# Reshaping a nanobody interface against bacterial ribosomal protein uS15

The target, small ribosomal subunit protein uS15: MLTKEQKDEISKEFGKNEGDTGSTEVQIALLSARITYLTEHLQQQPKDFSSRRGLLKLVGQRRNFLNYLKSRNLSSYDTIIQRLAIRRQVSG

The starting nanobody: QVQLQESGGGLVQPGGSLRLSCAASGSSISKNIMGWYRQPPGKQREWVATINNDGFTNYADSVKGRFAISRDNAKNTVYLQMNDLKPEDTAVYYCNALRYTSYSWGQGTQVTVSS

Structure prediction before any mutation:
């Protein structure tokens, strides 16, 4: 789904410092892209139960990263959820 | 890929208002998360406001209550209404469109708030 160039663009945009290419913020952004893609796919193909199961896994993974980030860096957590339009306490 | 062009920047007195526009072309922005960012002189680009595809908005603490982001999907355009402008709001303002991992940026429009 994501190319190397797309992953690199997100890493540059959401990485916090020089050398920060695999940070929690980057992972949240990548998961958010995949969640959006599968959500839109399921609007067109609602009986694709395999993709629905995959979406639930991605939502759970993003929630775990968000919880971790919140515990490690509340300021960064607040910023990322607002930049990515993630609703607080709702893992879409 | 969507192309973005900002406009509406300029010189304004403290306490004044400006309305920035971001015209999109190449594709519809109806499914994009749209945002405004700014780069103050000598500083890194910082986030200002975001509006998602269903109209939910978020703002940086420094602009809450003063700035309002809105979108007009029929005109393929996003706006930033800036009120009660302060010298620290001086920056080049950039429009941004996000869909999946595709990030598109405009060329920027200069806003200068001088005392």

The site is largely helical. The binder's CDR3 reaches from target L2, Q6, E9, I10, E13 and F14 across to T36, Y37 and E40, while its framework and CDR2 meet target Q82 and R83. Numbering is sequential along each chain and follows no antibody scheme.

All structures and outcomes here come from computation rather than measurement. Each variant is built on, and compared with, the best design so far, called the incumbent.

## CDR1 and the tip of CDR3

For I33→M, the predicted outcome is a loss of affinity. In CDR1, I33 only grazes target R83, L84 and A85, and the variant cannot be placed reliably. A branched side chain may support the loop better than flexible methionine, but such light contacts leave the cause open.

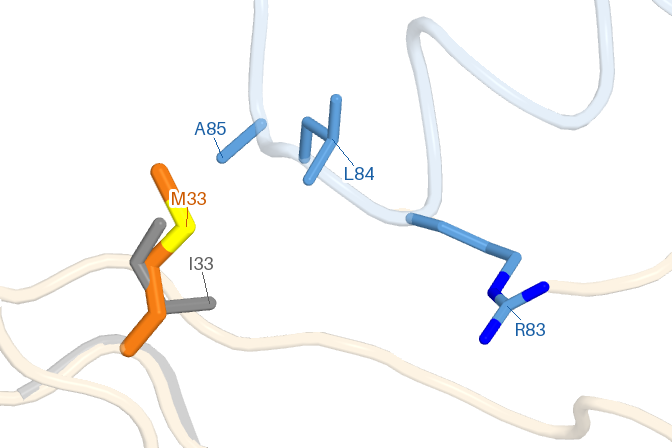
I33→M laid onto the earlier pose near target R83, L84 and A85, with the old side chain gray, the new one orange and target residues blue. The close-ups each come from a single predicted structure, whose polar contacts are dashed; the description keeps to bonds found in a majority of the models.

Against the incumbent, Y100→H is predicted to lose on binding. The CDR3 tyrosine lies against target T36, Y37 and E40 and hydrogen-bonds to E40. With histidine, no dependable pose emerges, perhaps because the shorter side chain cannot span that surface.

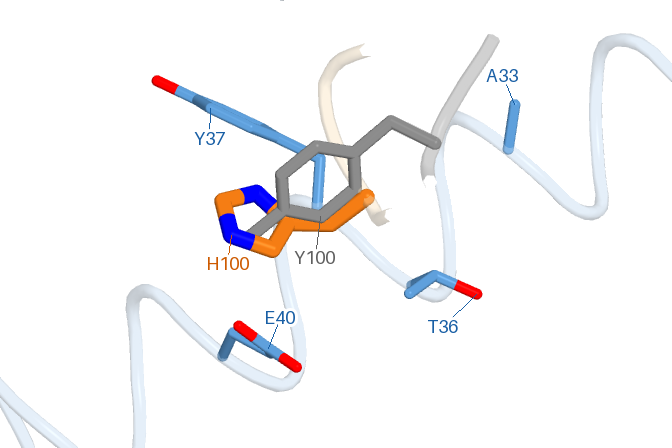
Y100→H beside target A33, T36, Y37 and E40.

The R99→Y + Y103→H variant is predicted to bind worse. It removes the charge behind binder R99's salt bridge to target E40 and shrinks the CDR3 ring resting on target E9, E13 and F14. Its placement is uncertain, and either change could be responsible.

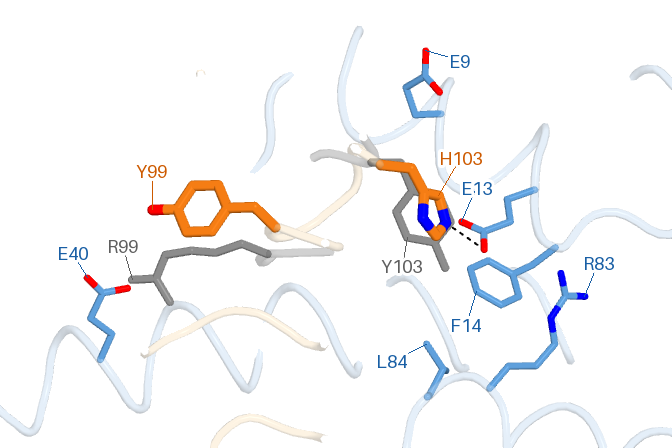
R99→Y + Y103→H with target E9, E13, F14 and E40.

Carrying Y100→E, the binder is expected to bind better, and it becomes the incumbent. Glutamate trades the tyrosine's contacts for packing and a salt bridge with target R34, and the pose shifts. Binder S30 now meets target E40, and binder K31 meets target Y37 and E40. Meanwhile, binder Y37 leaves target R83, and binder R99 loses its salt bridge. An acid plausibly suits R34 better than it suits E40, though the gain may belong to the whole rearrangement.

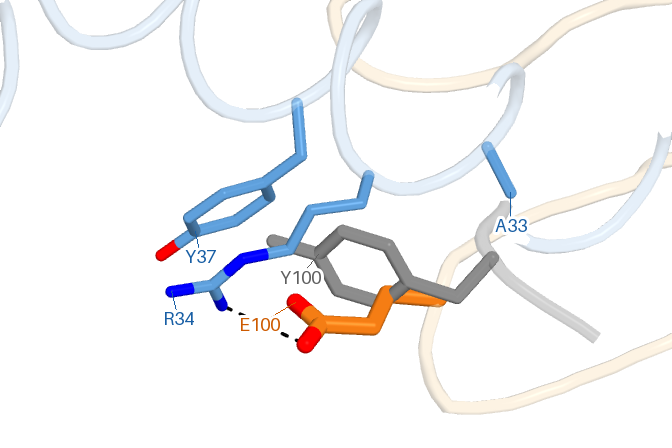
Y100→E near target A33, R34 and Y37, with the old binder laid onto the new pose.

## CDR2 and the surface around target Q82 and T36

For the N58→K variant, predicted affinity falls sharply. The CDR2 asparagine sits against target Q82, whereas lysine yields no trustworthy pose. A long, positive side chain may fit poorly beside a target segment carrying R83.

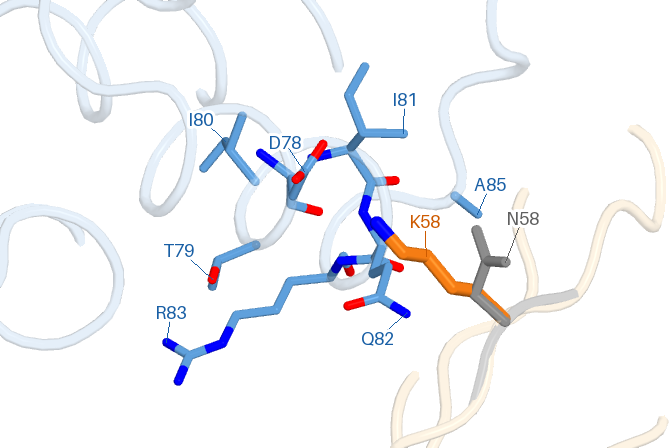
N58→K laid onto the earlier pose, near target I81, Q82, R83 and A85.

After Y59→L, the modelled binder holds on about as tightly as the incumbent, which stays. Both side chains merely brush target Q82, suggesting that this CDR2 ring contributes little.

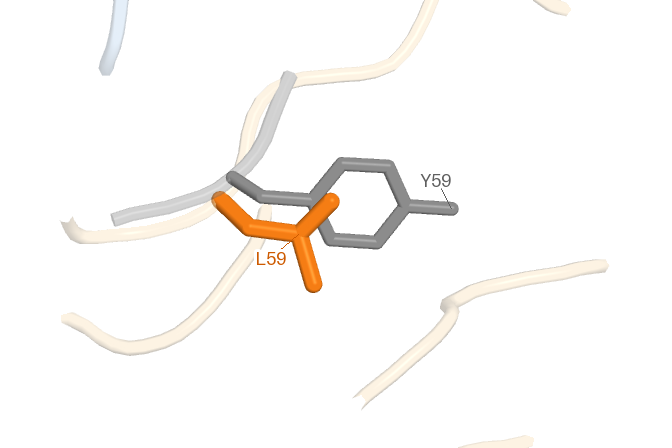
Y59→L, with no target residue close enough to be drawn.

For N53→K, the prediction is a large loss of affinity. In CDR2, N53 nestles against target T36 and hydrogen-bonds to its backbone. The variant has no convincing placement; lysine is probably too long to reproduce that close geometry.

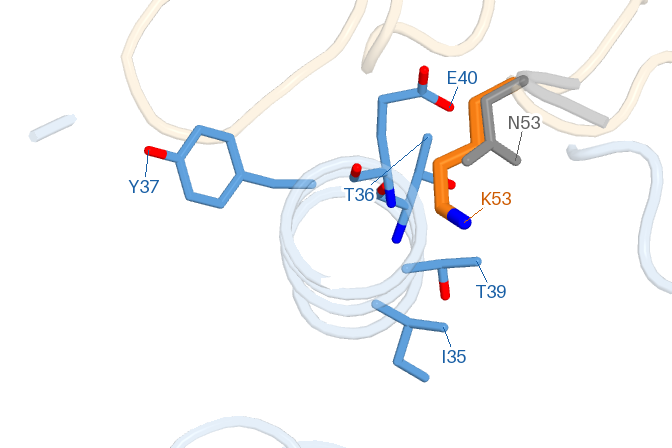
N53→K laid onto the earlier pose, near target T36, T39 and E40.

Against the incumbent, N32→L is expected to lose on binding. This CDR1 position scarcely reaches target T36 with either residue. However, binder N52 and N53 lose their hydrogen bonds to T36, and binder Y103 slides from target E9 to E13. The cost seems indirect, and new packing on target A85 and L2 does not repay it.

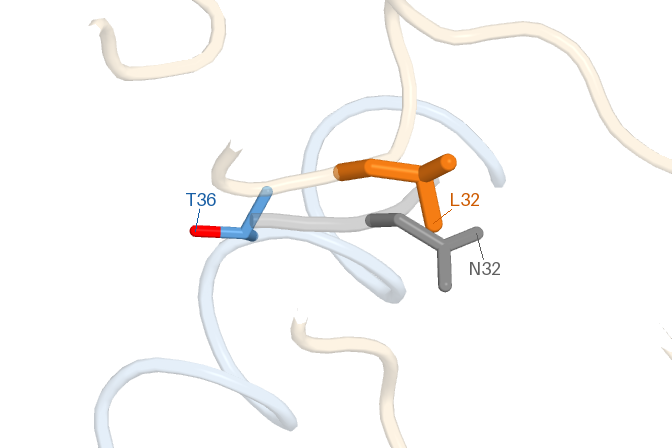
N32→L beside target T36.

## Binder Y103 and the target's first helix

The Y103→F variant is computed to bind worse. Without its hydroxyl, the ring moves from target E9 and I10 to E9, E13 and F14. Hydrogen bonds appear elsewhere, to target R83 and Q6, but binder N52 and N53 again lose theirs to T36. Tyrosine may help seat the binder so that those distant bonds can form.

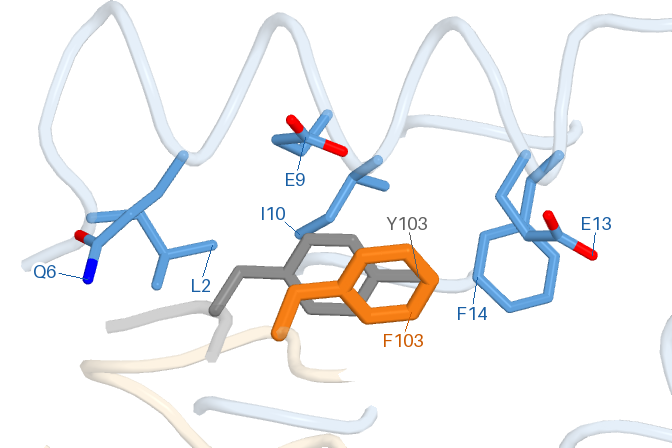
Y103→F among target E9, I10, E13 and F14.

Carrying N52→K + Y103→F, the binder is predicted to bind worse than the incumbent. In CDR2, N52 hydrogen-bonds to target T36 and the backbone of A85. Lysine instead leans on A85 and brings its charge near target R62, a likely repulsion. Phenylalanine adds contact with target E13 and F14, but since it already loses alone, lysine's share is unclear.

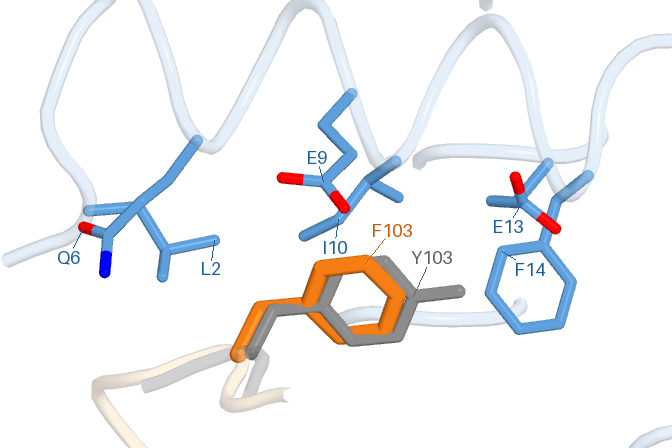
The Y103→F change of this pair, with target E9, I10, E13 and F14.

## The loops around target T36, Y37 and E40

For the N32→Y + N58→A variant, predicted affinity rises, and both changes pass into the incumbent. Local contacts do not explain this: binder position 32 still skims target T36, and position 58 still rests on target Q82. Elsewhere, binder S30 gains a hydrogen bond to target E40 and binder L98 reaches target F14, while binder K31 leaves E40. The loops may settle more favorably, but neither change can be credited alone.

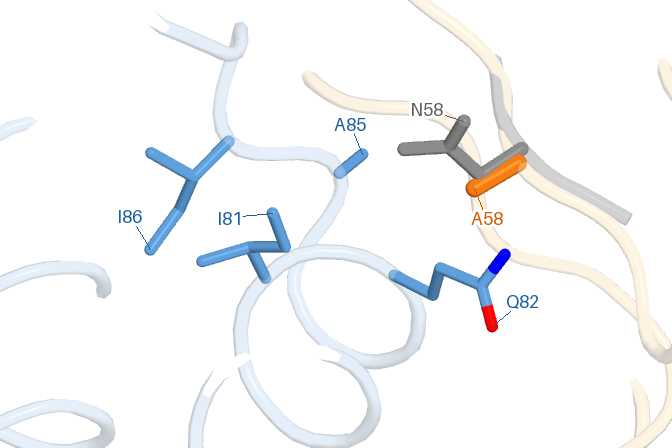
N58→A near target I81, Q82, A85 and I86.

After S30→T + N53→S, the binder is expected to hold on far more loosely. Threonine stays against target E40 but lacks the serine's hydrogen bond. The shorter residue at 53 hardly reaches target T36 and loses the backbone bond. Both changes look conservative, yet hydrogen bonds demand precise distances and angles, which may explain the pair's cost.

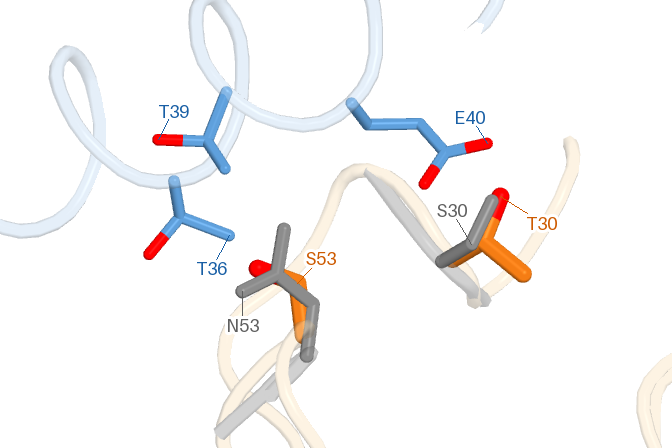
S30→T + N53→S with target T36, T39 and E40.

For R99→G, the predicted outcome is a large gain of affinity, making this the incumbent. Arginine lies against target Y37, whereas glycine only grazes target L2 and A33. The new contacts come from other binder residues: E100 packs against target Y37, K31 returns to target E40, and Q1 hydrogen-bonds to target Q6. Removing a bulky side chain, whose salt bridge is already gone, probably gives its neighbors room or lets CDR3 bend closer.

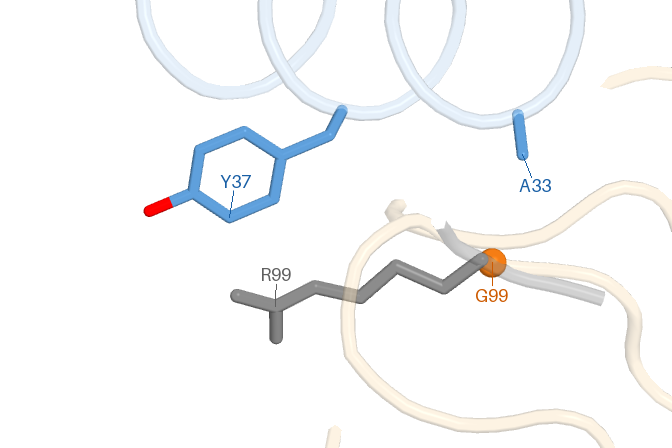
R99→G beside target A33 and Y37.

Against the incumbent, N53→R + S102→W is computed to lose on binding. Arginine spreads over target T36, T39 and E40, forming a salt bridge with E40 and a hydrogen bond to Q43. Yet the bond to the T36 backbone disappears, as does binder Q1's bond to target Q6. In CDR3, tryptophan makes only glancing contact with target L2 and Q6, as serine does. New surface contacts apparently do not make up for what this pair disturbs.

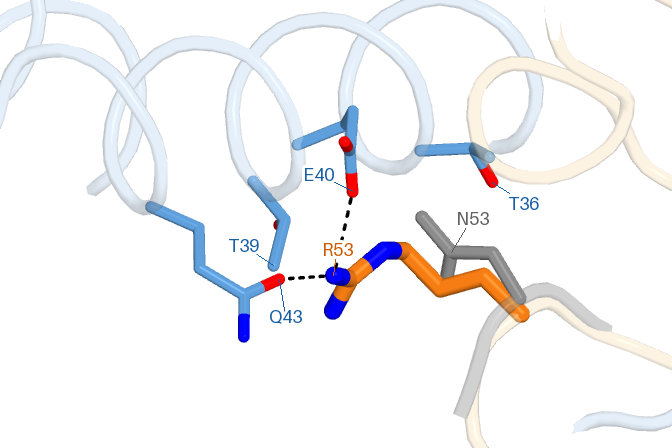
N53→R with target T36, T39, E40 and Q43.

The K31→H + E100→W variant is predicted to bind about as well, so the incumbent stays. Histidine preserves the packing against target Y37 and E40. Tryptophan covers target R34 and Y37 without a salt bridge, suggesting that this pair can make up for the missing charge through packing.

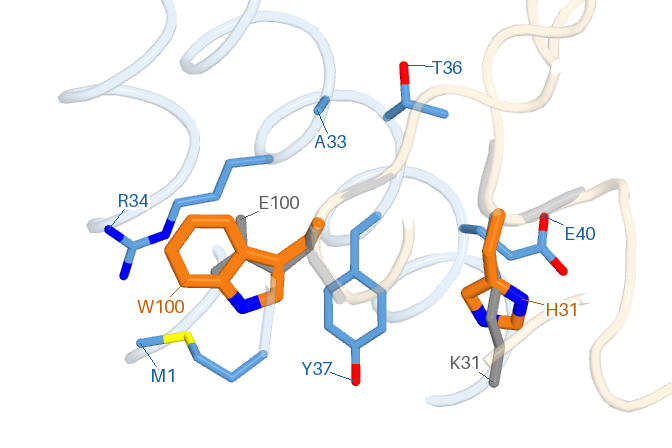
K31→H + E100→W with target R34, Y37 and E40.

## CDR2 and the target loop from A85 to R87

Carrying S30→H + D54→N, the binder is expected to bind like the incumbent, and neither change is kept. Histidine maintains the hydrogen bond to target E40. Neutral asparagine gives up the salt bridge to target R87, and binder N53 loses its backbone bond to target T36. The contacts do not explain why these losses are tolerated.

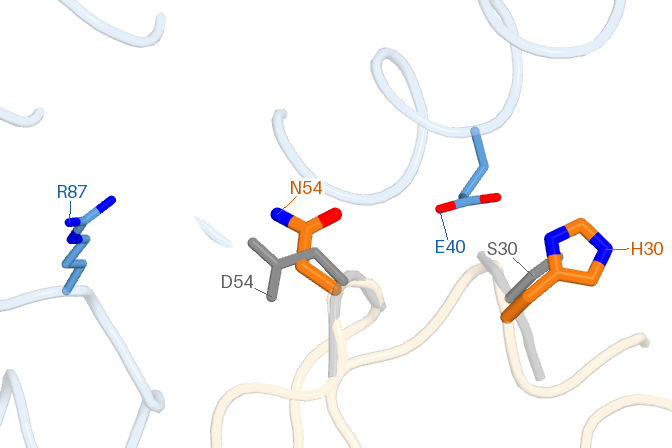
S30→H + D54→N with target E40 and R87.

For the F56→I + Y59→V variant, predicted affinity stays level, and the incumbent remains. Phenylalanine spans target A85, I86 and R87, while isoleucine reaches only A85, and binder N52 loses its bond to the A85 backbone. A new hydrogen bond from the valine's backbone to target Q82 may compensate.

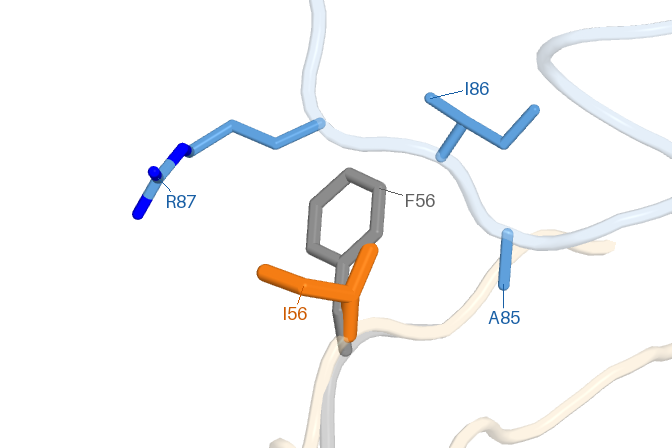
F56→I beside target A85, I86 and R87.

## The whole interface

The best design carries N32→Y + N58→A + R99→G + Y100→E. Its interface is modelled with confidence, and it is predicted to bind far better than the starting nanobody.

Its sequence: QVQLQESGGGLVQPGGSLRLSCAASGSSISKYIMGWYRQPPGKQREWVATINNDGFTAYADSVKGRFAISRDNAKNTVYLQMNDLKPEDTAVYYCNALGETSYSWGQGTQVTVSS

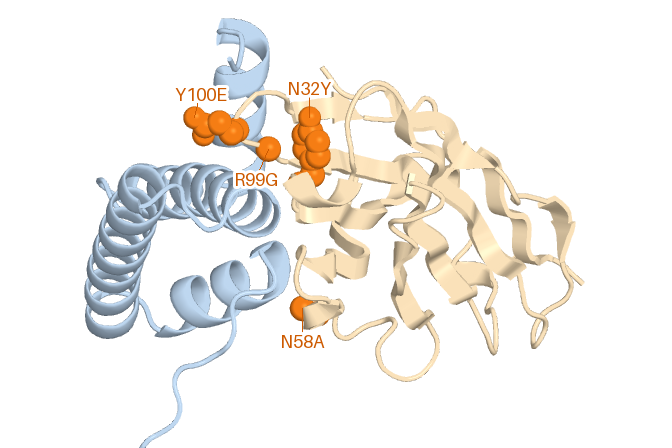
The final complex, with the target pale blue, the binder pale orange and side chains that differ from the start as orange spheres.

The predictions favor a binder seated closely on the target helix from S32 to E40. That means a hydrogen-bond donor at binder position 30 facing target E40, and asparagines at binder 52 and 53 near the backbones of target A85 and T36. Variants predicted to be weaker often lose the T36 bond, although one tie shows that it is not indispensable.

In CDR3, the predictions favor glycine at 99, a residue at 100 that covers target R34 and Y37 (glutamate, or tryptophan alongside binder H31), and tyrosine at 103. Binder L98 supplies hydrophobic contact with target I10, F14 and A33, while binder W47 and T50 meet target R83, though none of these is varied. Binder Y32 and A58 are favored as a pair, and positions 54, 56 and 59 appear more forgiving.

The predictions disfavor methionine at binder 33, histidine at 100 in the starting pose, and phenylalanine at 103. They argue most strongly against lysine at 53 or 58, and against threonine at 30 combined with serine at 53.